The target is a STAS domain-containing protein from Desulfonatronovibrio.

Target sequence: MANFEVSSDSTKAVMNLQGNLNVEHASELHRMILETLQKHEVVQIDMSNVESVDLTFLQLVCALYKEAVRGGKRLIFEPIPHRIVKKAEKMGFTEEYTGGYFWKGDVDA

Starting binder sequence: SKEKEFIKYFKKYIEVYKEPFGTKIDKKEYKLMKKDLLEKLAENEEEKKSLKKFANKLISKLPDNFDDALDYLDKLLQ

The two are predicted to dock like this:
């Protein structure tokens, strides 16, 4: 089951996503994050309590980055569990491959 | 059956992909969906091998237009 909590002020929102972010929830998650982007200048997605993602979530991340750029908004996915970053890379979802419309992944330490 | 469940999820994946990305799909995207769904649905290696053969056959018959693909999948579920 996917859950989220939002804490915000007028400029920034933090969405804490939890559980399994999959096809069963993808459309709802897309809509809710997009609505949050419309109301705030910065939206941070905290994935620390996310158990798993599937391809549909990875696809919506790309779509949300495109919407954020179009709207002049800032979208940040942090923190992201390492296993989820690796799954995204294995599926071909990287900032480079998407043309800048995805999270940066594992950066050099 | 696992095959029927696979078709149902495959359809859901296409519907989600269509919404933000328009009307085009190619075999690469179908193969990503297959890969992800095999991990999701198969409970052991033998079942994964069986579902993989089913999925490959399915993908070979799918058109490269979202609406046509959804129509094809709906007919299989009837």
């Amino acid at each position: 089951m996917a859950n989220f909590e939002v804490s915000s002020d007028s400029t920034k929102a933090v969405m804490n996503l939890q559980g399994n972010l999959n096809v069963e929830h993808a459309s709802e998650l897309h809509r809710m994050i997009l609505e949050t982007l419309q109301k705030h200048e910065v939206v941070q997605i905290d994935m620390s309590n996310v158990e798993s993602v599937d391809l549909t979530f990875l696809q919506l991340v790309c779509a949300l980055y495109k919407e954020a750029v179009r709207g002049g908004k800032r979208l940040i996915f942090e923190p992201i569990p390492h296993r989820i970053v690796k799954k995204a890379e294995k599926m071909g979802f990287t900032e480079e491959y998407t043309g800048g419309y995805f999270w940066k992944g594992d950066v050099d330490a | 059956s696992k095959e029927k469940e696979f078709i149902k999820y495959f359809k859901k994946y296409i519907e989600v992909y269509k919404e933000p990305f328009g009307t085009k799909i190619d075999k690469k995207e179908y193969k990503l969906m297959k890969k992800d769904l095999l991990e999701k649905l198969a409970e052991n290696e033998e079942e994964k091998k069986s579902l993989k053969k089913f999925a490959n056959k399915l993908i070979s018959k799918l058109p490269d237009n979202f609406d046509d693909a959804l129509d094809y999948l709906d007919k299989l579920l009837q």

All structures and binding effects described here are computed predictions, and none has been measured experimentally.

The first variant has phenylalanine in place of the binder's Met33, a second-helix residue that rests against target Leu55. Predicted binding is greatly reduced, and the binder can no longer be placed reliably. In this setting, a rigid ring may fit less easily than flexible methionine. The starting sequence remains the working design.

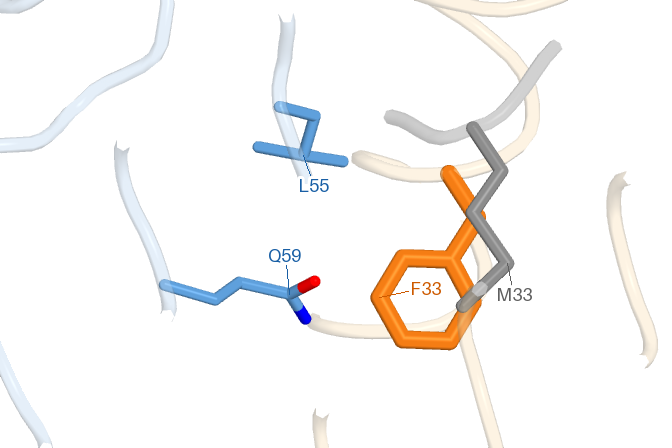
Phenylalanine in place of Met33 near target Leu55 and Gln59, with the old side chain gray, the new one orange and target residues blue. Throughout, dashed lines are the polar contacts of just the one model drawn; the description keeps to bonds found in a majority of the models.

Next comes leucine in place of Ile7, which lies in the binder's first helix and has no lasting contact with the target. Predicted binding is essentially unchanged. Leucine also stays clear of the target, so this similar side chain probably matters little, and it is not kept.

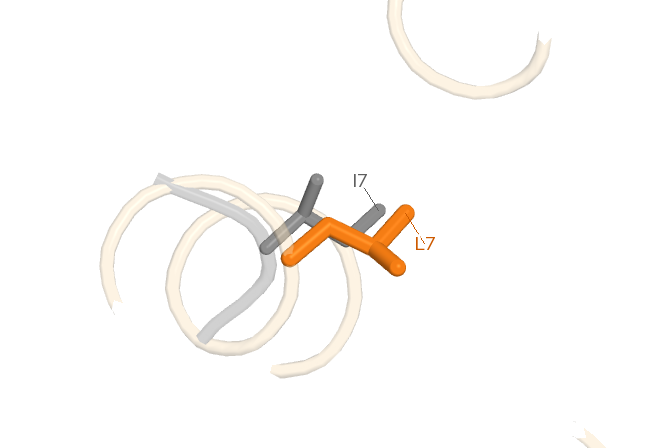
Leucine in place of Ile7, with no target residue close enough to draw.

One variant combines asparagine in place of Val16 with valine in place of Leu32. From the first helix, Val16 touches target Ala26 and Thr56; from the second, Leu32 touches target Leu55 and Met91. Predicted binding is sharply reduced, leaving the binding mode uncertain. Either a polar amide at a nonpolar contact or a shorter side chain at position 32 could be responsible.

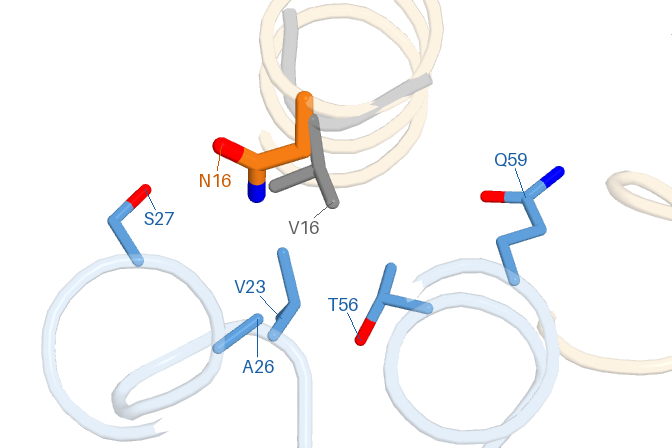
Asparagine in place of Val16, with the variant laid onto the earlier design's pose, near target Val23, Ala26, Ser27, Thr56 and Gln59.

Methionine in place of Phe21 removes a first-helix ring that lies against target Gln59 and Ala63. The result is no appreciable change in predicted binding. Methionine only grazes those two residues, suggesting that close contact here is not essential. The working design keeps phenylalanine.

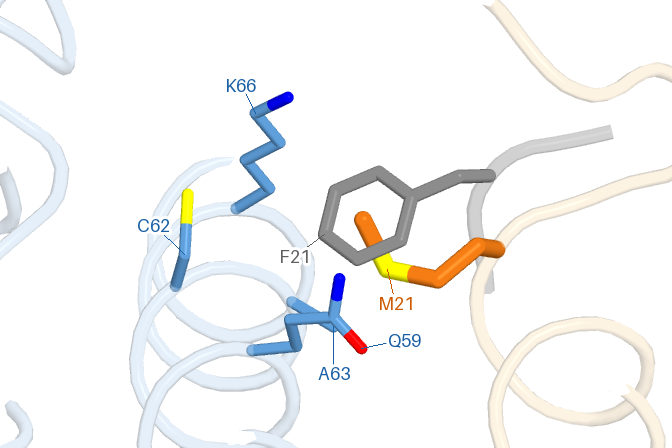
Methionine in place of Phe21, near target Gln59, Cys62, Ala63 and Lys66.

Leucine is then put in place of Tyr13, whose ring extends from the first helix to target Val23, Leu55 and Thr56. This variant shows greatly reduced predicted binding and no dependable orientation on the target. Leucine is hydrophobic, but it probably lacks the reach and breadth to cover the same patch.

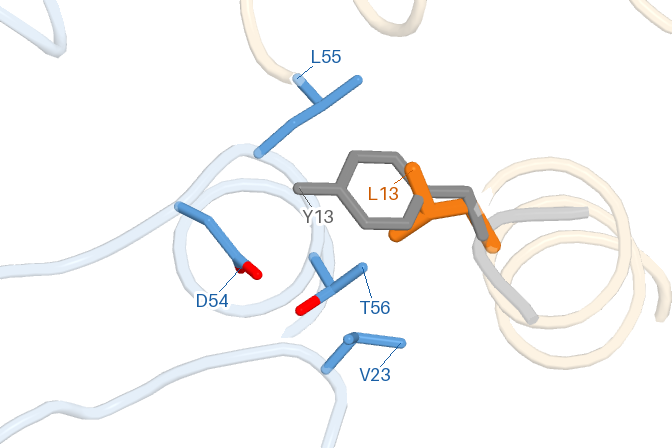
Leucine in place of Tyr13, with the variant laid onto the earlier design's pose, near target Val23, Asp54, Leu55 and Thr56.

Another variant pairs leucine in place of Pro20, a first-helix residue touching target Ala63, with phenylalanine in place of Met33, beside target Leu55. Predicted binding is greatly improved, and this becomes the working design. Leu20 reaches target His30, Gln59 and Leu60 as well as Ala63, Phe33 maintains the Leu55 contact, and the binder's Glu19 now meets target Ser27.

Since Phe33 alone was unfavorable, the comparison points to Leu20. It likely fills nonpolar space that proline cannot reach, and its backbone NH may steady the helix. Whether Phe33 helps or is merely tolerated is unresolved.

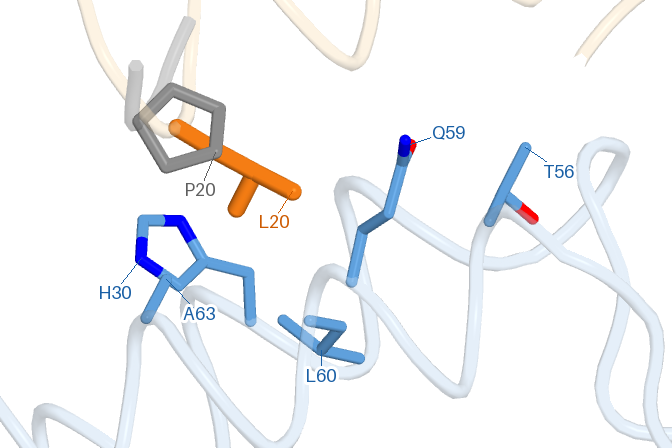
Leucine in place of Pro20, near target His30, Thr56, Gln59, Leu60 and Ala63.

On this background, a variant carries aspartate in place of Leu32 and leucine in place of Lys40, both in the second helix. Leu32 now only brushes target Leu55, Met91 and Tyr97, while Lys40 has no stable target contact. Predicted binding is much reduced, with no trustworthy complex. A charge beside nonpolar side chains is a plausible cause, although the mutation at position 40 may contribute.

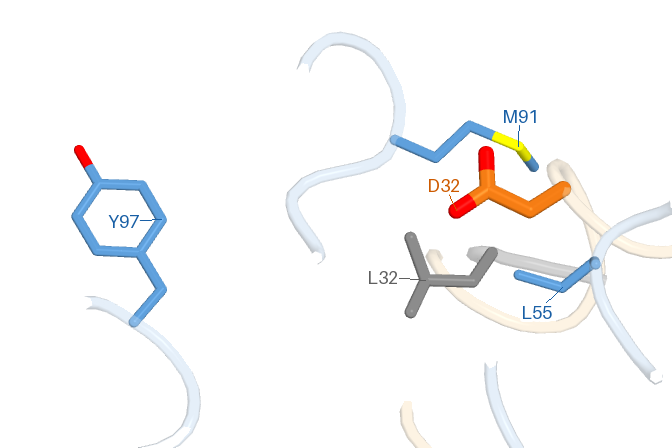
Aspartate in place of Leu32, near target Leu55, Met91 and Tyr97.

Isoleucine in place of Phe33 is tested with valine in place of Asp36, one helical turn along. Phe33 touches target Leu55. Asp36 contacts target Leu55 and Met91 and hydrogen-bonds to the Leu55 backbone, despite lying near the like-charged target Asp54. The pair strongly reduces predicted binding, and the docking becomes uncertain. Valine's side chain cannot make that hydrogen bond, and two beta-branched residues may also weaken the helix.

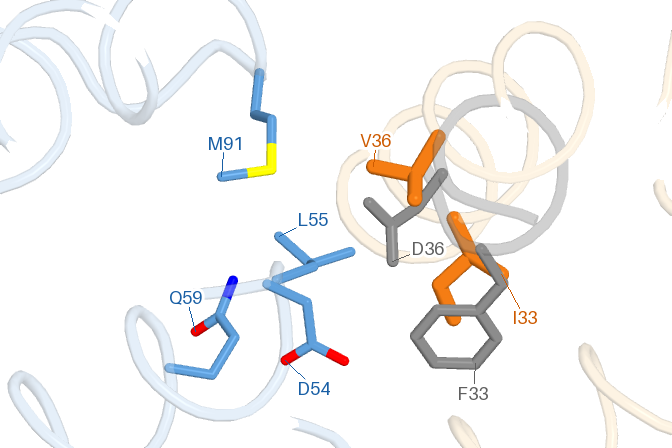
Valine in place of Asp36 and isoleucine in place of Phe33, near target Asp54, Leu55, Gln59 and Met91.

The next variant has histidine in place of Tyr13, which contacts target Val23, Leu55 and Thr56, and aspartate in place of Asn65, a loop residue with no regular target contact. Predicted binding is greatly reduced, and no convincing arrangement emerges. Histidine's smaller, more polar ring may cover the patch poorly, though an effect of Asp65 cannot be excluded.

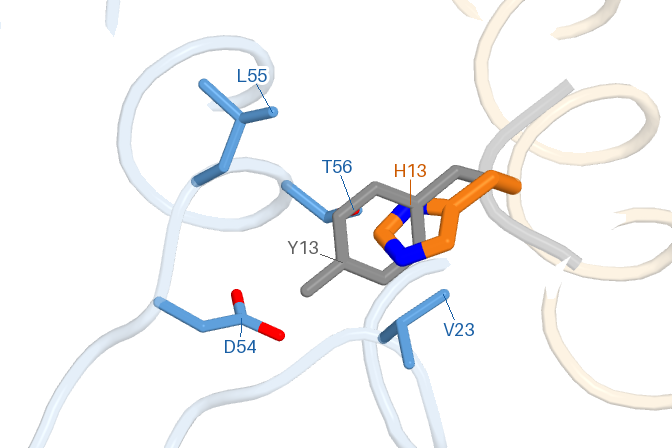
Histidine in place of Tyr13, near target Val23, Asp54, Leu55 and Thr56.

Asparagine in place of Tyr17 changes a first-helix residue that leans on target Gln59. Here predicted binding is reduced by a wide margin. Asn17 does form a hydrogen bond with Gln59, but this apparently cannot replace the ring's broad contact. A new hydrogen bond often gains little, because both partners must give up bonds to water.

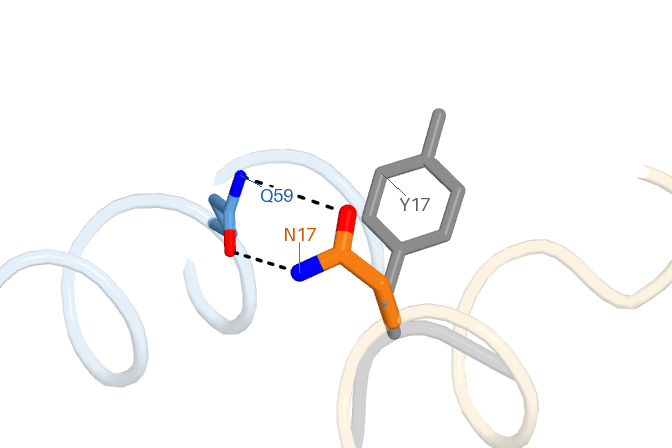
Asparagine in place of Tyr17, near target Gln59.

Leucine in place of Phe21 is combined with asparagine in place of Asp36. The former residue touches target Gln59 and Ala63, and the latter bonds to the target's Leu55 backbone near Asp54. There is a large reduction in predicted binding, and the binder's position is left in doubt. Because position 21 tolerated methionine earlier, suspicion falls on Asn36: a carboxylate may accept the backbone hydrogen bond better than an amide. Neither mutation is tested alone, however.

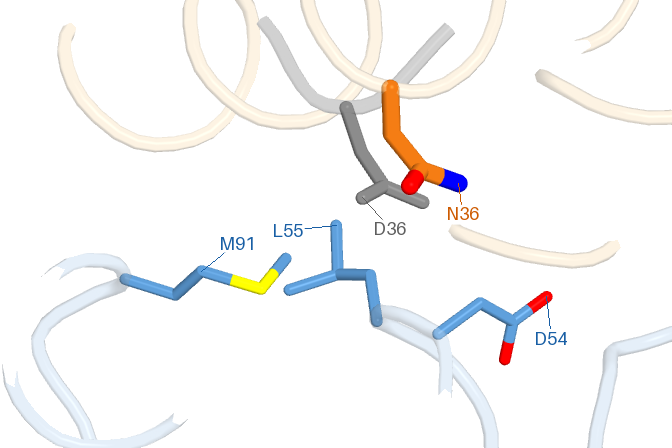
Asparagine in place of Asp36, near target Asp54, Leu55 and Met91.

A further variant has isoleucine in place of Tyr13, over target Val23, Leu55 and Thr56, and glutamate in place of Lys40, which has no persistent target contact. Predicted binding is severely reduced, without a reliable bound structure. The charge reversal could play a part, but the result matches the leucine and histidine variants in suggesting that position 13 needs a large ring.

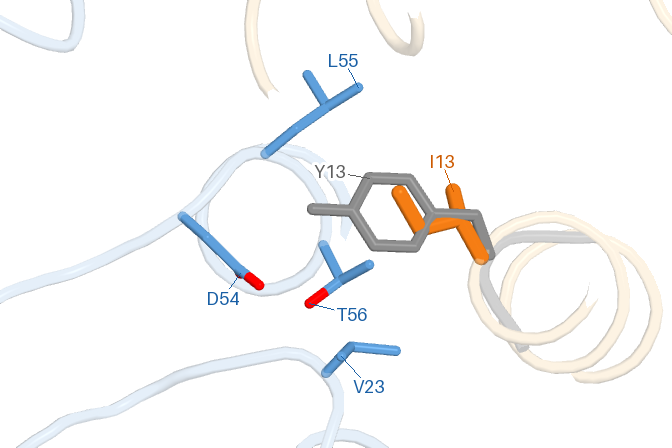
Isoleucine in place of Tyr13, near target Val23, Asp54, Leu55 and Thr56.

Two first-helix neighbors change together, with arginine in place of Glu19 and tyrosine in place of Leu20. Glu19 hydrogen-bonds to target Ser27 and His30, while Leu20 sits among target His30, Gln59, Leu60 and Ala63. Predicted binding is reduced substantially. Arg19 retains only the Ser27 bond, and Tyr20 touches His30 and Leu60 but loses Gln59 and Ala63. The ring may be too bulky for the space leucine fills, though the two effects cannot be separated.

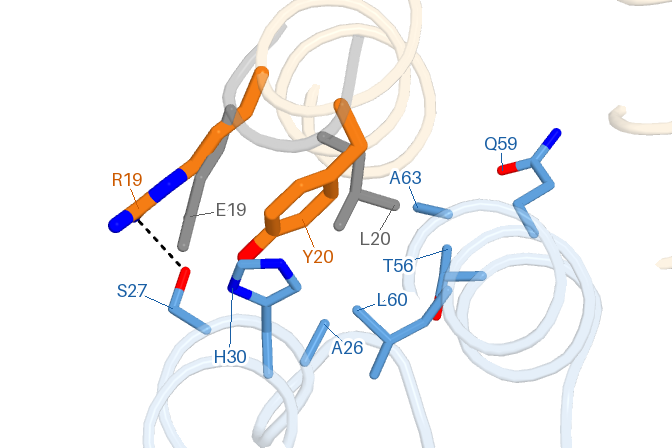
Tyrosine in place of Leu20 and arginine in place of Glu19, near target Ala26, Ser27, His30, Thr56, Gln59, Leu60 and Ala63.

Arginine in place of Tyr9 alters a first-helix contact with target Val23. With this mutation, predicted binding is greatly reduced and the complex is poorly defined. Although target Glu24 offers an opposite charge nearby, a flexible, charged side chain probably covers the valine less well than an aromatic ring does.

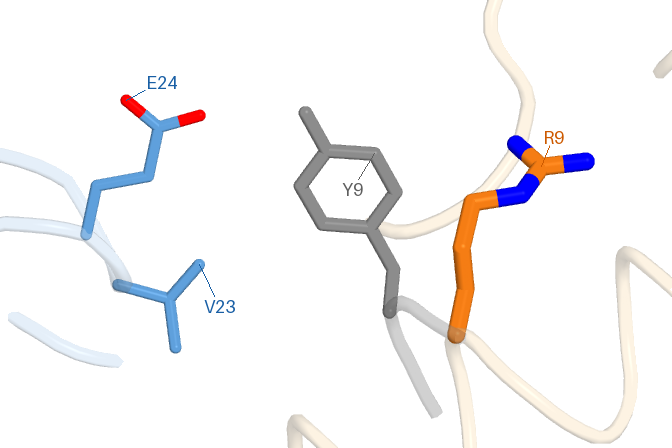
Arginine in place of Tyr9, near target Val23 and Glu24.

In the loop after the binder's first helix, asparagine is put in place of Thr23, which makes no consistent contact with the target. Predicted binding is improved, and the mutation joins the working design. Asn23 also stays off the target, so contacts do not explain the gain. Asparagine may simply suit the loop's backbone shape better.

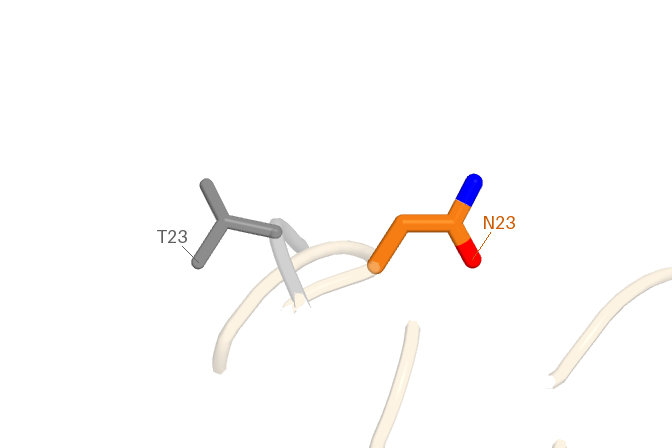
Asparagine in place of the binder's Thr23, with no target residue close enough to draw.

Isoleucine in place of Leu38, in the second helix, is paired with asparagine in place of Gln78, at the binder's C-terminus. Neither original residue has a lasting target contact. The variant has reduced predicted binding and is set aside. The new residues make no such contacts either, so the cause is unclear, although isoleucine is generally less favorable than leucine in a helix.

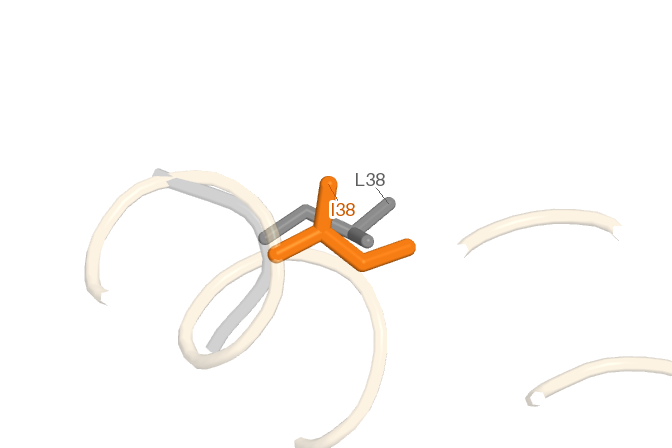
Isoleucine in place of Leu38, with no target residue close enough to draw.

Tryptophan in place of Leu32 enlarges a side chain that, in the working design, only skims target Leu55. Predicted binding is greatly reduced. Trp32 nevertheless contacts target Leu55, Met91 and Gly92, showing that more contact need not mean a better design. Its bulk may disturb how the rest of the helix sits.

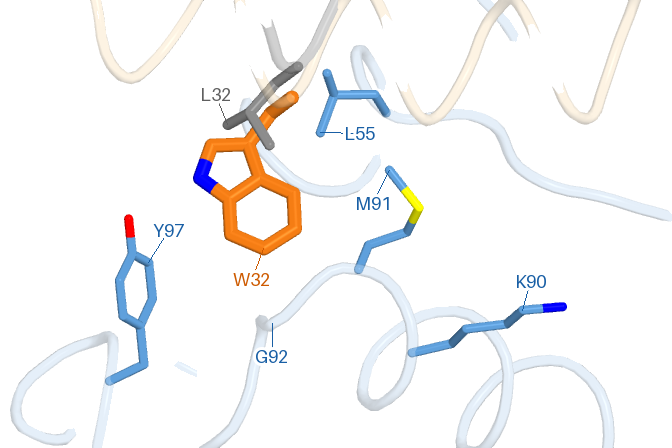
Tryptophan in place of Leu32, near target Leu55, Lys90, Met91, Gly92 and Tyr97.

Within the first helix, a variant takes alanine in place of Ile14 and lysine in place of Glu19. Ile14 has no stable target contact, whereas Glu19 hydrogen-bonds to target Ser27 and His30. Together they improve predicted binding, and both are carried forward. Ala14 remains off the target and Lys19 only grazes Ser27, but contacts appear elsewhere: binder Tyr13 with target Asp54, binder Glu29 with target Tyr97, and binder Leu32 with target Met91. The helices may have settled into a better fit, though neither mutation can be credited individually.

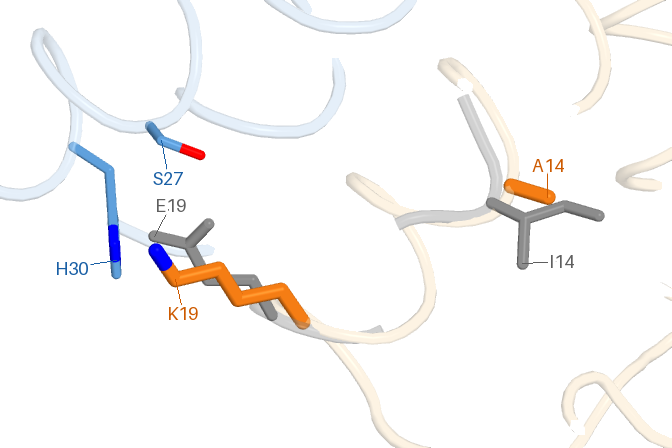
Lysine in place of Glu19 and alanine in place of Ile14, near target Ser27 and His30.

This variant is the best overall. It carries Ala14, Lys19, Leu20, Asn23 and Phe33, has a confidently modeled interface, and shows greatly improved predicted binding over the start.

Final binder sequence: SKEKEFIKYFKKYAEVYKKLFGNKIDKKEYKLFKKDLLEKLAENEEEKKSLKKFANKLISKLPDNFDDALDYLDKLLQ

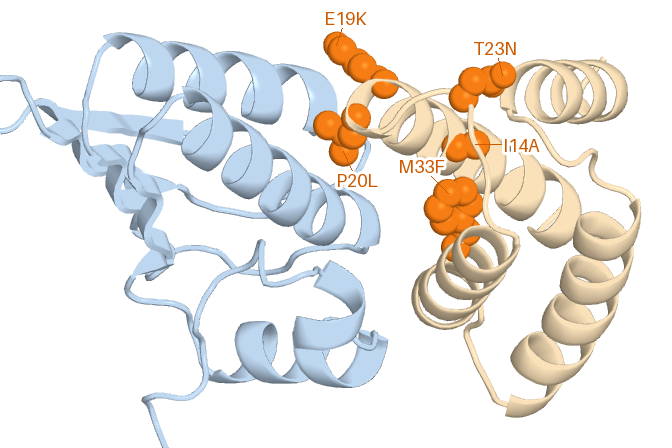
The whole final complex, with the target pale blue, the binder pale orange and side chains that differ from the start as orange spheres.

Against this target, the predictions favor broad, largely nonpolar contacts from the binder's first helix: Tyr9 on target Val23, Tyr13 across target Val23, Asp54, Leu55 and Thr56, and Tyr17 on target Gln59. Binder position 20 favors a medium-sized aliphatic side chain, leucine, among target His30, Gln59, Leu60 and Ala63. Val16 supplies a small nonpolar contact with target Ala26 and Thr56, while position 21 accepted either phenylalanine or methionine in the starting design.

From the second helix, the predictions favor leucine at position 32, against target Leu55, Met91 and Tyr97, beside a hydrophobic residue at 33. They also favor keeping Asp36, which bonds to the target's Leu55 backbone and forms a salt bridge with target Lys87, although it was only replaced alongside other mutations. Binder Lys12 pairs with target Glu24 and binder Glu29 bonds to target Gln59 and Tyr97, but their importance is untested.

The predictions argue against trading the three contacting tyrosines for smaller or charged residues, against tryptophan at 32 and, less certainly, against tyrosine at 20 or polar residues at 16 and 32. They favor preserving this well-fitted core while exploring its surroundings, where a mutation such as asparagine in the binder's loop can improve predicted binding without touching the target.